Designing an antibody Fv against a MoaD/ThiS family protein

The target is a MoaD/ThiS family protein from Solidesulfovibrio. Its binding site spans several strands, the neighbouring loops and the C-terminal tail.

Target sequence: MSRAVSVRLLAGLARQAASAPPDGRLDLADGETVASLAARCGVDPAAVGTVLVNGRAAGPEVRLAPGDDVVFVPPITGG

The binder is an antibody Fv with a heavy chain (HC) and a light chain (LC).

Starting design: VH: EVKLVESGGGLVKPGGSLKLSCAASGFTLEEYFVSWVRQTPEKRLEWVVSILFDDYKLYLDSVKGRFTVSRDNARNILYLQMTSLRSEDTAMYFCARFRQDEEDGYFIIDVWGAGTSVTVSS VL: DVLMTQTPLSLPVSLGDQASISCRSSQTLLNSDGNNLVDWFLQKPGQSPKLLIYKGSNRESGVPDRFSGSGSGTDFTLKISRVEAEDLGVYYCFQGLQVPYTFGGGTKLEIK

Co-folded model of the target and the binder:
């Protein structure tokens, strides 16, 4: 059984991420949250506006499960 | 200032195809979460599809494989290519913009277009 | 899927009355931050929908203070303290929390 998640870093986040997975997949650590996943990818929390987990808006404390699709969205100006 | 103007609706037979357009002004489509939402003759509202940066797309399951959302960034136009149309696809189709909440990033529909009418009938 | 059930389907009122519209979700819309992720729209006759209330109780800019949203978890209410003619139309609740994003069936506010 795969313990991986899909990770997609939109727009400039992909360039900023020092440890982004090259194939967009990352093995899930025990107790992994949105925040800990961002840190493992080298994503600055201040550079993130929204996180979607399976299309659901998710806060930094949300726990992740194997097979989740995680998308990091930068802040949108003009809102 | 911020505007969405839909076009391309019409009468089409079941199994047919139609391409809707949404011209945006006052903001850059590529930078926002933008969507098609439809309203049936019974006045029910139904989210259909959304598109965000880098062609990240979300579809209502019943239209997946039949509808394709796309964007022309140079012209600031959102498209909905519809194929294999069914009578239940009859609706007014709205283009909608989601803003991102400043505090928690929750997406909120803040702008709607006027809509374009699609009728699927024999 | 999150089902959004509105009641009543039709709400006849006299101008100046208080009106109350209910929306119930099949799953909780309360997130861990304590925010209820429900939004309310008004569609006036011949117009597109317009945002009134977001995240349970926040009034959109330009919306009169006679509109208020309340509730928690799965039960939400939109109240209009004193109905005016410009308030007539169909009200929809909406959740943008999880795909597929869903609307309530609508409540028609009309004069009677």
């Amino acid at each position: 059984m795969s313990r991986a998640v899909s990770v997609r870093l939109l727009a400039g986040l992909a360039r900023q991420a020092a440890s982004a997975p090259p194939d967009g997949r990352l093995d899930l650590a025990d107790g992994e949250t949105v925040a800990s996943l961002a840190a493992r990818c080298g994503v600055d929390p201040a550079a993130v506006g929204t996180v979607l987990v399976n299309g659901r808006a998710a806060g930094p404390e949300v726990r992740l499960a194997p097979g989740d699709d995680v998308v990091f969205v930068p802040p949108i100006t003009g809102g | 200032e911020v505007k969405l103007v839909e076009s391309g609706g019409g009468l089409v037979k079941p199994g047919g195809s139609l391409k809707l357009s949404c011209a945006a002004s006052g903001f850059t489509l590529e930078e926002y979460f933008v969507s098609w939402v439809r309203q049936t003759p019974e006045k029910r509202l139904e989210w259909v599809v959304s598109i965000l940066f880098d062609d990240y797309k979300l579809y209502l399951d019943s239209v997946k494989g039949r509808f394709t959302v796309s964007r022309d960034n140079a012209r600031n136009i959102l498209y909905l290519q519809m194929t294999s149309l069914r009578s239940e696809d009859t609706a007014m189709y709205f283009c909608a913009r989601f803003r991102q909440d400043e505090e928690d990033g929750y997406f909120i529909i803040d702008v709607w277009g006027a809509g374009t009418s699609v009728t699927v009938s024999s | 899927d999150v089902l959004m059930t509105q009641t009543p389907l039709s709400l006849p009122v006299s101008l100046g009355d208080q009106a109350s519209i209910s929306c119930r979700s099949s799953q909780t819309l309360l997130n861990s931050d304590g925010n209820n992720l429900v939004d309310w729209f008004l569609q006036k006759p011949g117009q597109s929908p317009k945002l009134l209330i977001y995240k349970g109780s926040n009034r959109e800019s330009g919306v009169p203070d006679r509109f208020s949203g309340s509730g928690s978890g799965t039960d939400f209410t939109l109240k209009i303290s004193r109905v005016e003619a410009e308030d007539l139309g169909v009200y929809y609740c909406f959740q943008g929390l999880q795909v597929p994003y869903t609307f309530g069936g609508g409540t028609k506010l009309e004069i009677k």

All structures and binding outcomes here are computed predictions, and none comes from an experiment. Numbering is sequential along each chain, and residues without an HC or LC label belong to the target.

In the starting model, HC L52, HC F53 and HC Y56 gather around target L10. HC Y32 and HC Q100 meet the tail near I76, the backbone of HC G105 hydrogen-bonds to T50, and CDR-L3 lies along G55 to A57. Each variant is built from and compared with the best design so far, called the reference.

Variant 1. LC L30V + LC G56A is predicted to be helpful. Neither original residue has a steady contact with the target. The smaller valine in CDR-L1 just grazes R56, and the alanine in CDR-L2 stays out of contact. LC S32 gains a hydrogen bond to the G59 backbone, while HC Y56 leaves target L52. The benefit may be indirect, perhaps through loop shape. Both swaps enter the reference.

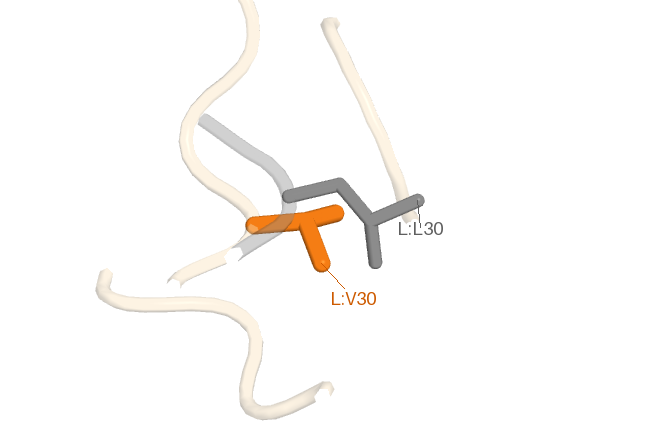
LC L30V, with no target residue near enough to draw; close-ups show old side chains in gray, new ones in orange and target residues in blue. Each close-up shows one of several predicted models, with close polar atoms joined by dashes; the text goes by what most predictions agree on, which may be fewer bonds.

Variant 2. HC L52I + HC Y56W + LC L97K + LC V99T is predicted to be very harmful. In the reference, the two CDR-H2 residues cover R8, L10, V71 and V73, while the two CDR-L3 residues pair their backbones with A57 and G55. The variant cannot be placed reliably on the target. Reshaping one patch while making the other more polar may disturb both, but no single swap can be blamed.

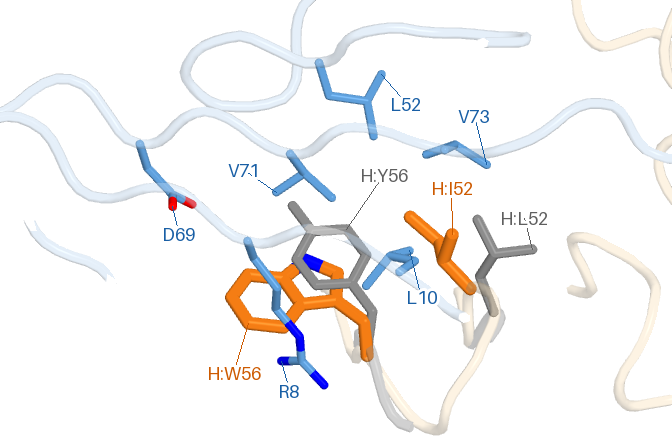
HC Y56W + HC L52I, laid onto the reference pose beside target R8, L10, L52, V71 and V73.

Variant 3. HC Q100E + LC L97K is also predicted to do great harm. HC Q100, in CDR-H3, hydrogen-bonds to T50 and the backbone of P74 and I76, and LC L97 rests against R56. Glutamate lacks the amide's hydrogen-bond donor, and lysine would bring a positive charge near an arginine. Either could matter, though there is no dependable pose to inspect.

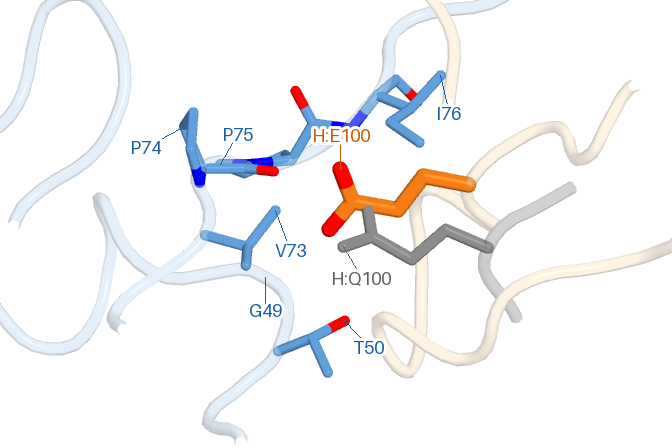
HC Q100E, laid onto the reference pose among target G49, T50 and V73 to I76.

Variant 4. For HC D54E + HC E103Y + LC L97G + LC Q98I, the predicted effect is very harmful. In the reference, HC D54 hydrogen-bonds to the A11 backbone and LC Q98 to the N54 backbone, while HC E103 has no lasting contact. Glycine removes the LC L97 side chain from R56 and may loosen the loop. The variant's placement is uncertain, so the cause remains open.

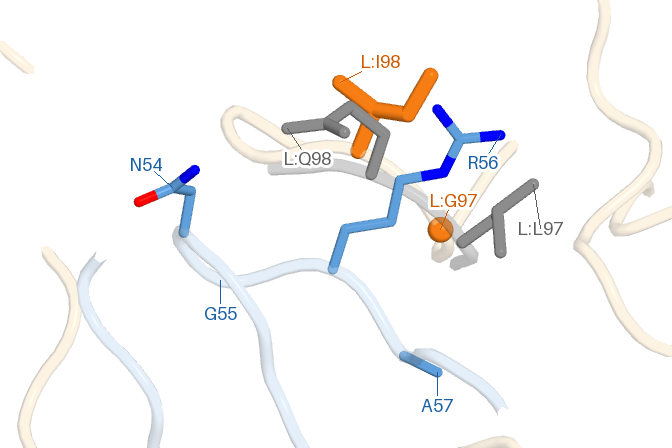
LC L97G + LC Q98I, with target N54, G55, R56 and A57.

Variant 5. HC R99I + HC E102L is predicted to help. Neither charged CDR-H3 residue holds a steady contact in the reference, and the new isoleucine makes none either. The leucine, however, settles against G49 and P75, a plausible gain because these offer a largely nonpolar surface. Elsewhere, HC L52 moves from L10 and V73 to I76, HC Y56 regains target L52, and the LC T28 backbone bonds to R56. The swaps are not tested separately, and both are carried forward.

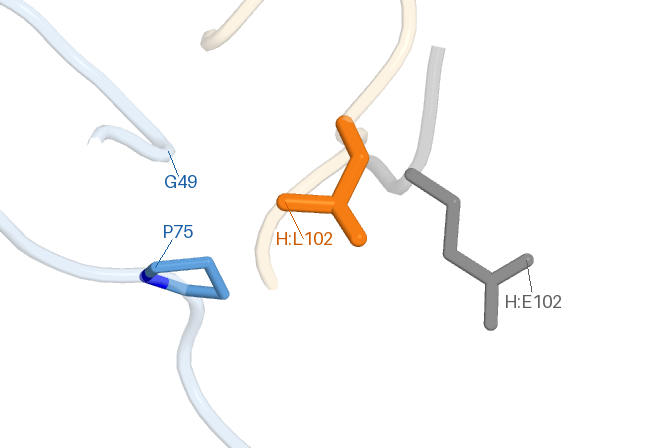
HC E102L, with target G49 and P75.

Variant 6. The prediction for HC Y56L + LC L97Y is harmful. The HC Y56 ring spans target R8, L10, L52 and V71, whereas leucine reaches only L10. Nearby HC D54 loses its hydrogen bonds to R8 and A11. LC Y97 keeps the old contacts with R56 and A57, although LC T28 loses its bond. The shrunken CDR-H2 footprint seems the likelier cause.

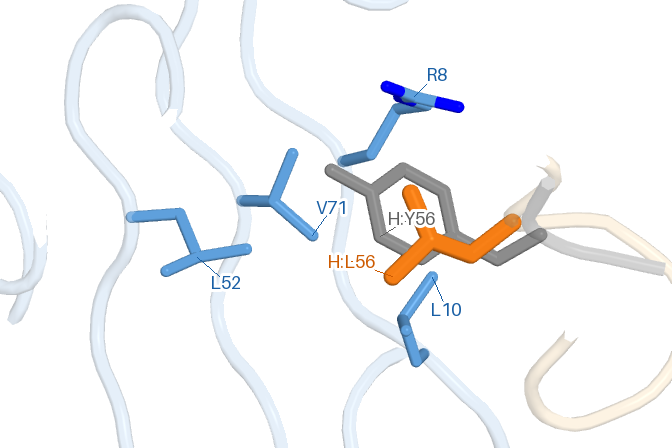
HC Y56L, with target R8, L10, L52 and V71.

Variant 7. HC Y32F + HC G105D is predicted to be strongly harmful. Phenylalanine still lies against I76, T77 and G78, but without the hydroxyl it loses the hydrogen bonds to the backbone of T77 to G79. HC D105 gives up glycine's backbone bond to T50 and only brushes the nearby surface. Each swap removes a polar anchor, so both may contribute.

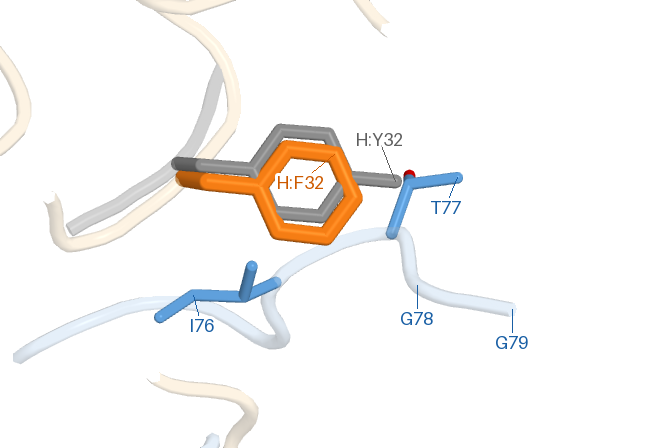
HC Y32F, with target I76, T77, G78 and G79.

Variant 8. HC F33V + HC F98H is predicted to be harmless, with no clear gain. Valine grazes I76 much as HC F33 does, and histidine adds only a faint touch there. HC L52 shifts from I76 to L10, while HC D54 loses its bond to R8 and HC Y56 leaves target L52. Neither phenylalanine appears central to the interface. The reference stays unchanged.

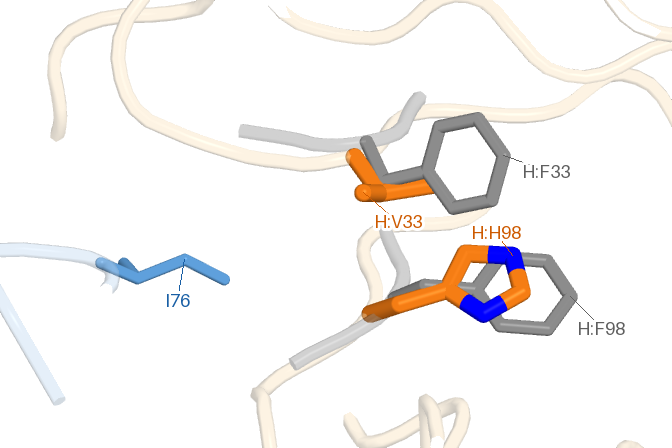
HC F33V + HC F98H, with target I76.

Variant 9. With HC E31Y + HC G105L, the predicted harm is large. HC residue 31 remains at the fringe near I76. Leucine keeps the backbone bond to T50 and adds packing against G49 and T50, but HC Q100 loses its bond to P74, and both it and HC L102 come away from P75. The added bulk may push CDR-H3 off the tail, trading established contacts for new ones.

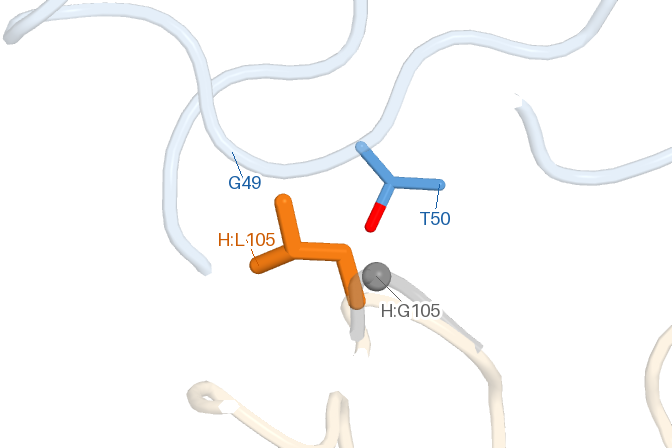
HC G105L, with target G49 and T50.

Variant 10. HC D104S + HC F107R is predicted to be very harmful. Serine gives up only a glancing contact with A57. Arginine replaces the ring's packing against T50 with loose contacts to T50, V73, P74 and I76, and HC Q100 loses its hydrogen bond to T50. A charged group probably fits these mostly nonpolar surroundings poorly.

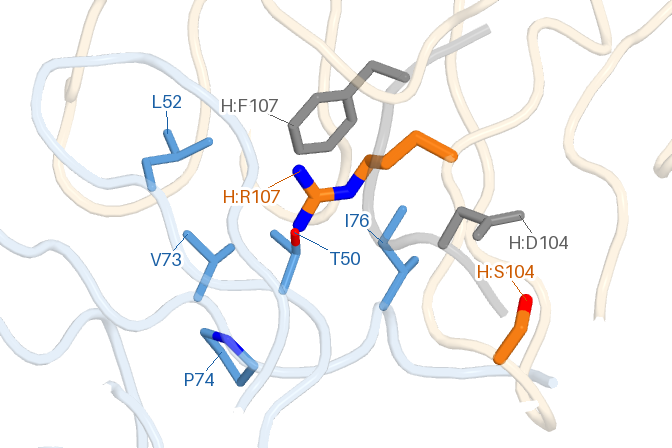
HC F107R + HC D104S, with target T50, L52, V73, P74 and I76.

Variant 11. HC Q100E + LC Q98I comes out as strongly harmful in the prediction. Glutamate bonds to T50 and I76 but no longer to the P74 backbone, whose carbonyl needs a donor. Isoleucine still rests on R56, while HC Y32 slips off G78. Burying a negative charge could outweigh the glutamate's contacts. That reading also fits variant 3, though neither variant isolates the swap.

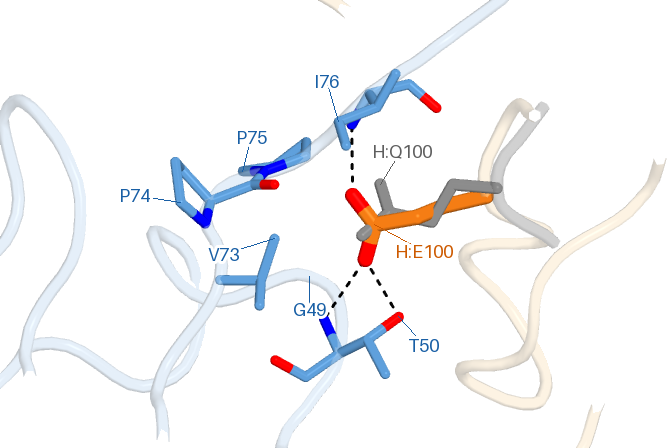
HC Q100E, with target G49, T50, P74, P75 and I76.

Variant 12. HC L102M + LC Q27E is predicted to be neutral. Methionine keeps the contact with P75 but not G49, and glutamate turns a hydrogen bond with R56 into a salt bridge. The effects may cancel, or both may be small, since an ion pair must repay the cost of shedding water. Neither swap is kept.

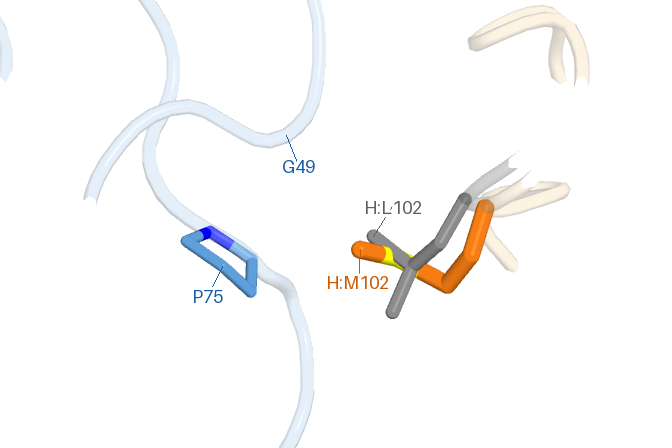
HC L102M, with target G49 and P75.

Variant 13. HC E31D + HC F33V + LC D33N + LC V38L is predicted to be helpful. HC V33 now packs against I76, which HC D31 only skims, and neither LC position has a steady contact before or after. CDR-H2 contacts shift as in variant 8, which also contains HC F33V yet brings no gain. The contacts therefore do not fully explain the improvement. All four swaps join the reference.

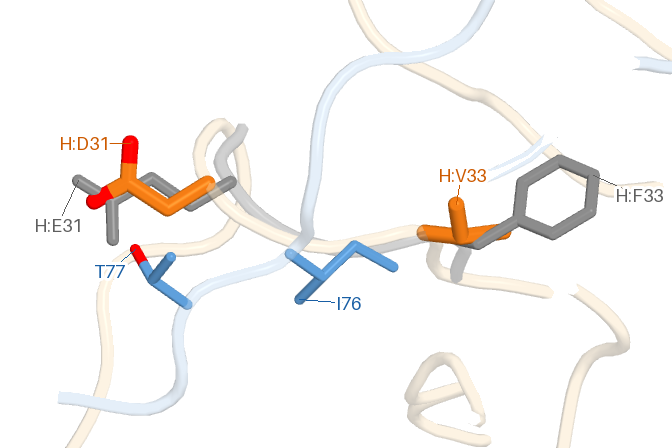
HC E31D + HC F33V, with target I76 and T77.

Variant 14. HC D31I + HC G105S has a harmful predicted effect. Isoleucine makes only light contact with I76 to G78. Serine preserves the backbone bond to T50 and adds a hydrogen bond to the G49 backbone, so no lost contact accounts for the result. The loop may need glycine's conformational freedom, or the isoleucine may be unfavorably exposed.

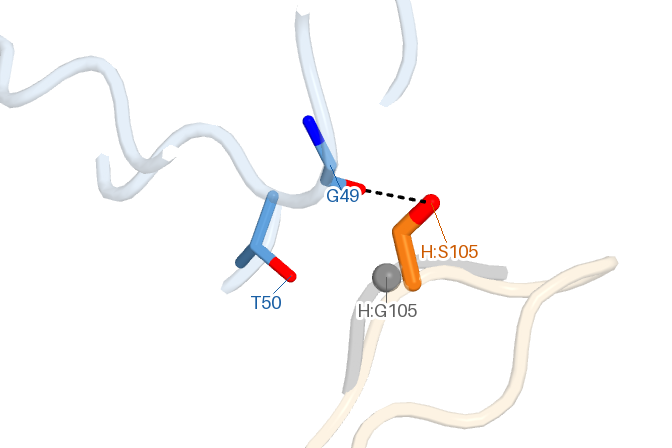
HC G105S, with target G49 and T50.

Variant 15. HC L52Y + HC G105R is predicted to be harmful. Tyrosine keeps L10 and also reaches target L52, while arginine retains the T50 bond and adds one to the V48 backbone. HC F53, however, loses its packing against L10. The larger ring may crowd its neighbour, and replacing glycine may again carry a cost.

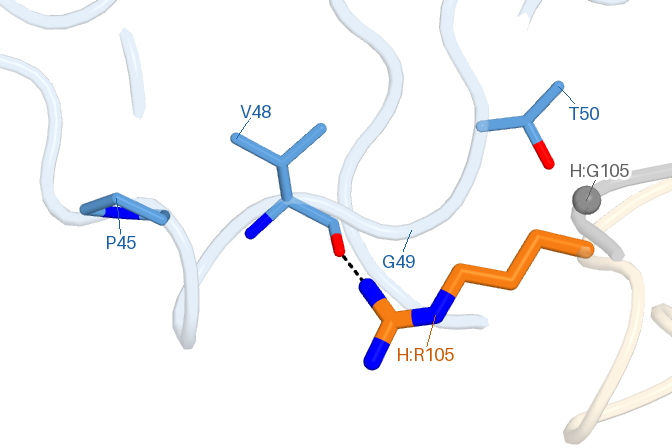
HC G105R, with target P45, V48, G49 and T50.

The best design overall is variant 13, which is predicted to bind far better than the start and has a confidently modelled interface. It carries HC E31D + HC F33V + HC R99I + HC E102L and LC L30V + LC D33N + LC V38L + LC G56A.

Final design: VH: EVKLVESGGGLVKPGGSLKLSCAASGFTLEDYVVSWVRQTPEKRLEWVVSILFDDYKLYLDSVKGRFTVSRDNARNILYLQMTSLRSEDTAMYFCARFIQDLEDGYFIIDVWGAGTSVTVSS VL: DVLMTQTPLSLPVSLGDQASISCRSSQTLVNSNGNNLLDWFLQKPGQSPKLLIYKASNRESGVPDRFSGSGSGTDFTLKISRVEAEDLGVYYCFQGLQVPYTFGGGTKLEIK

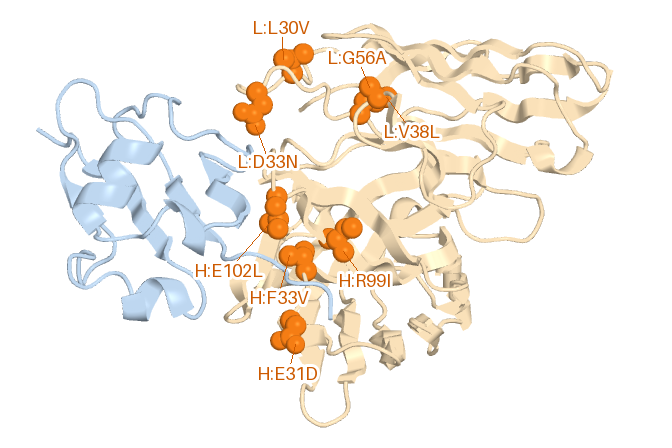
The final complex, with the target in pale blue, the binder in pale orange and side chains that differ from the start as orange spheres.

The predictions favor a binder that meets the target's tail with neutral hydrogen-bonding groups: tyrosine at HC 32 for the terminal backbone, and glutamine at HC 100 for P74, I76 and nearby T50. Around these they favor nonpolar packing, with leucine or methionine at HC 102 against P75 and phenylalanine at HC 107 against T50, while valine suffices at HC 33. Glycine is preferred at HC 105, where every variant with a replacement fares worse.

At the L10 patch, the favored set is HC L52, HC F53 and HC Y56, with HC D54 bonding to the A11 backbone. Along N54 to A57 it is LC L97, LC Q98 and LC V99, which combine packing with bonds to the target's backbone. Because swaps always come in groups, these preferences are inferences. They argue against charge at HC 100, HC 107 or LC 97, against losing the HC Y32 hydroxyl or the HC Y56 ring, and against bulk that gains contacts by displacing its neighbours.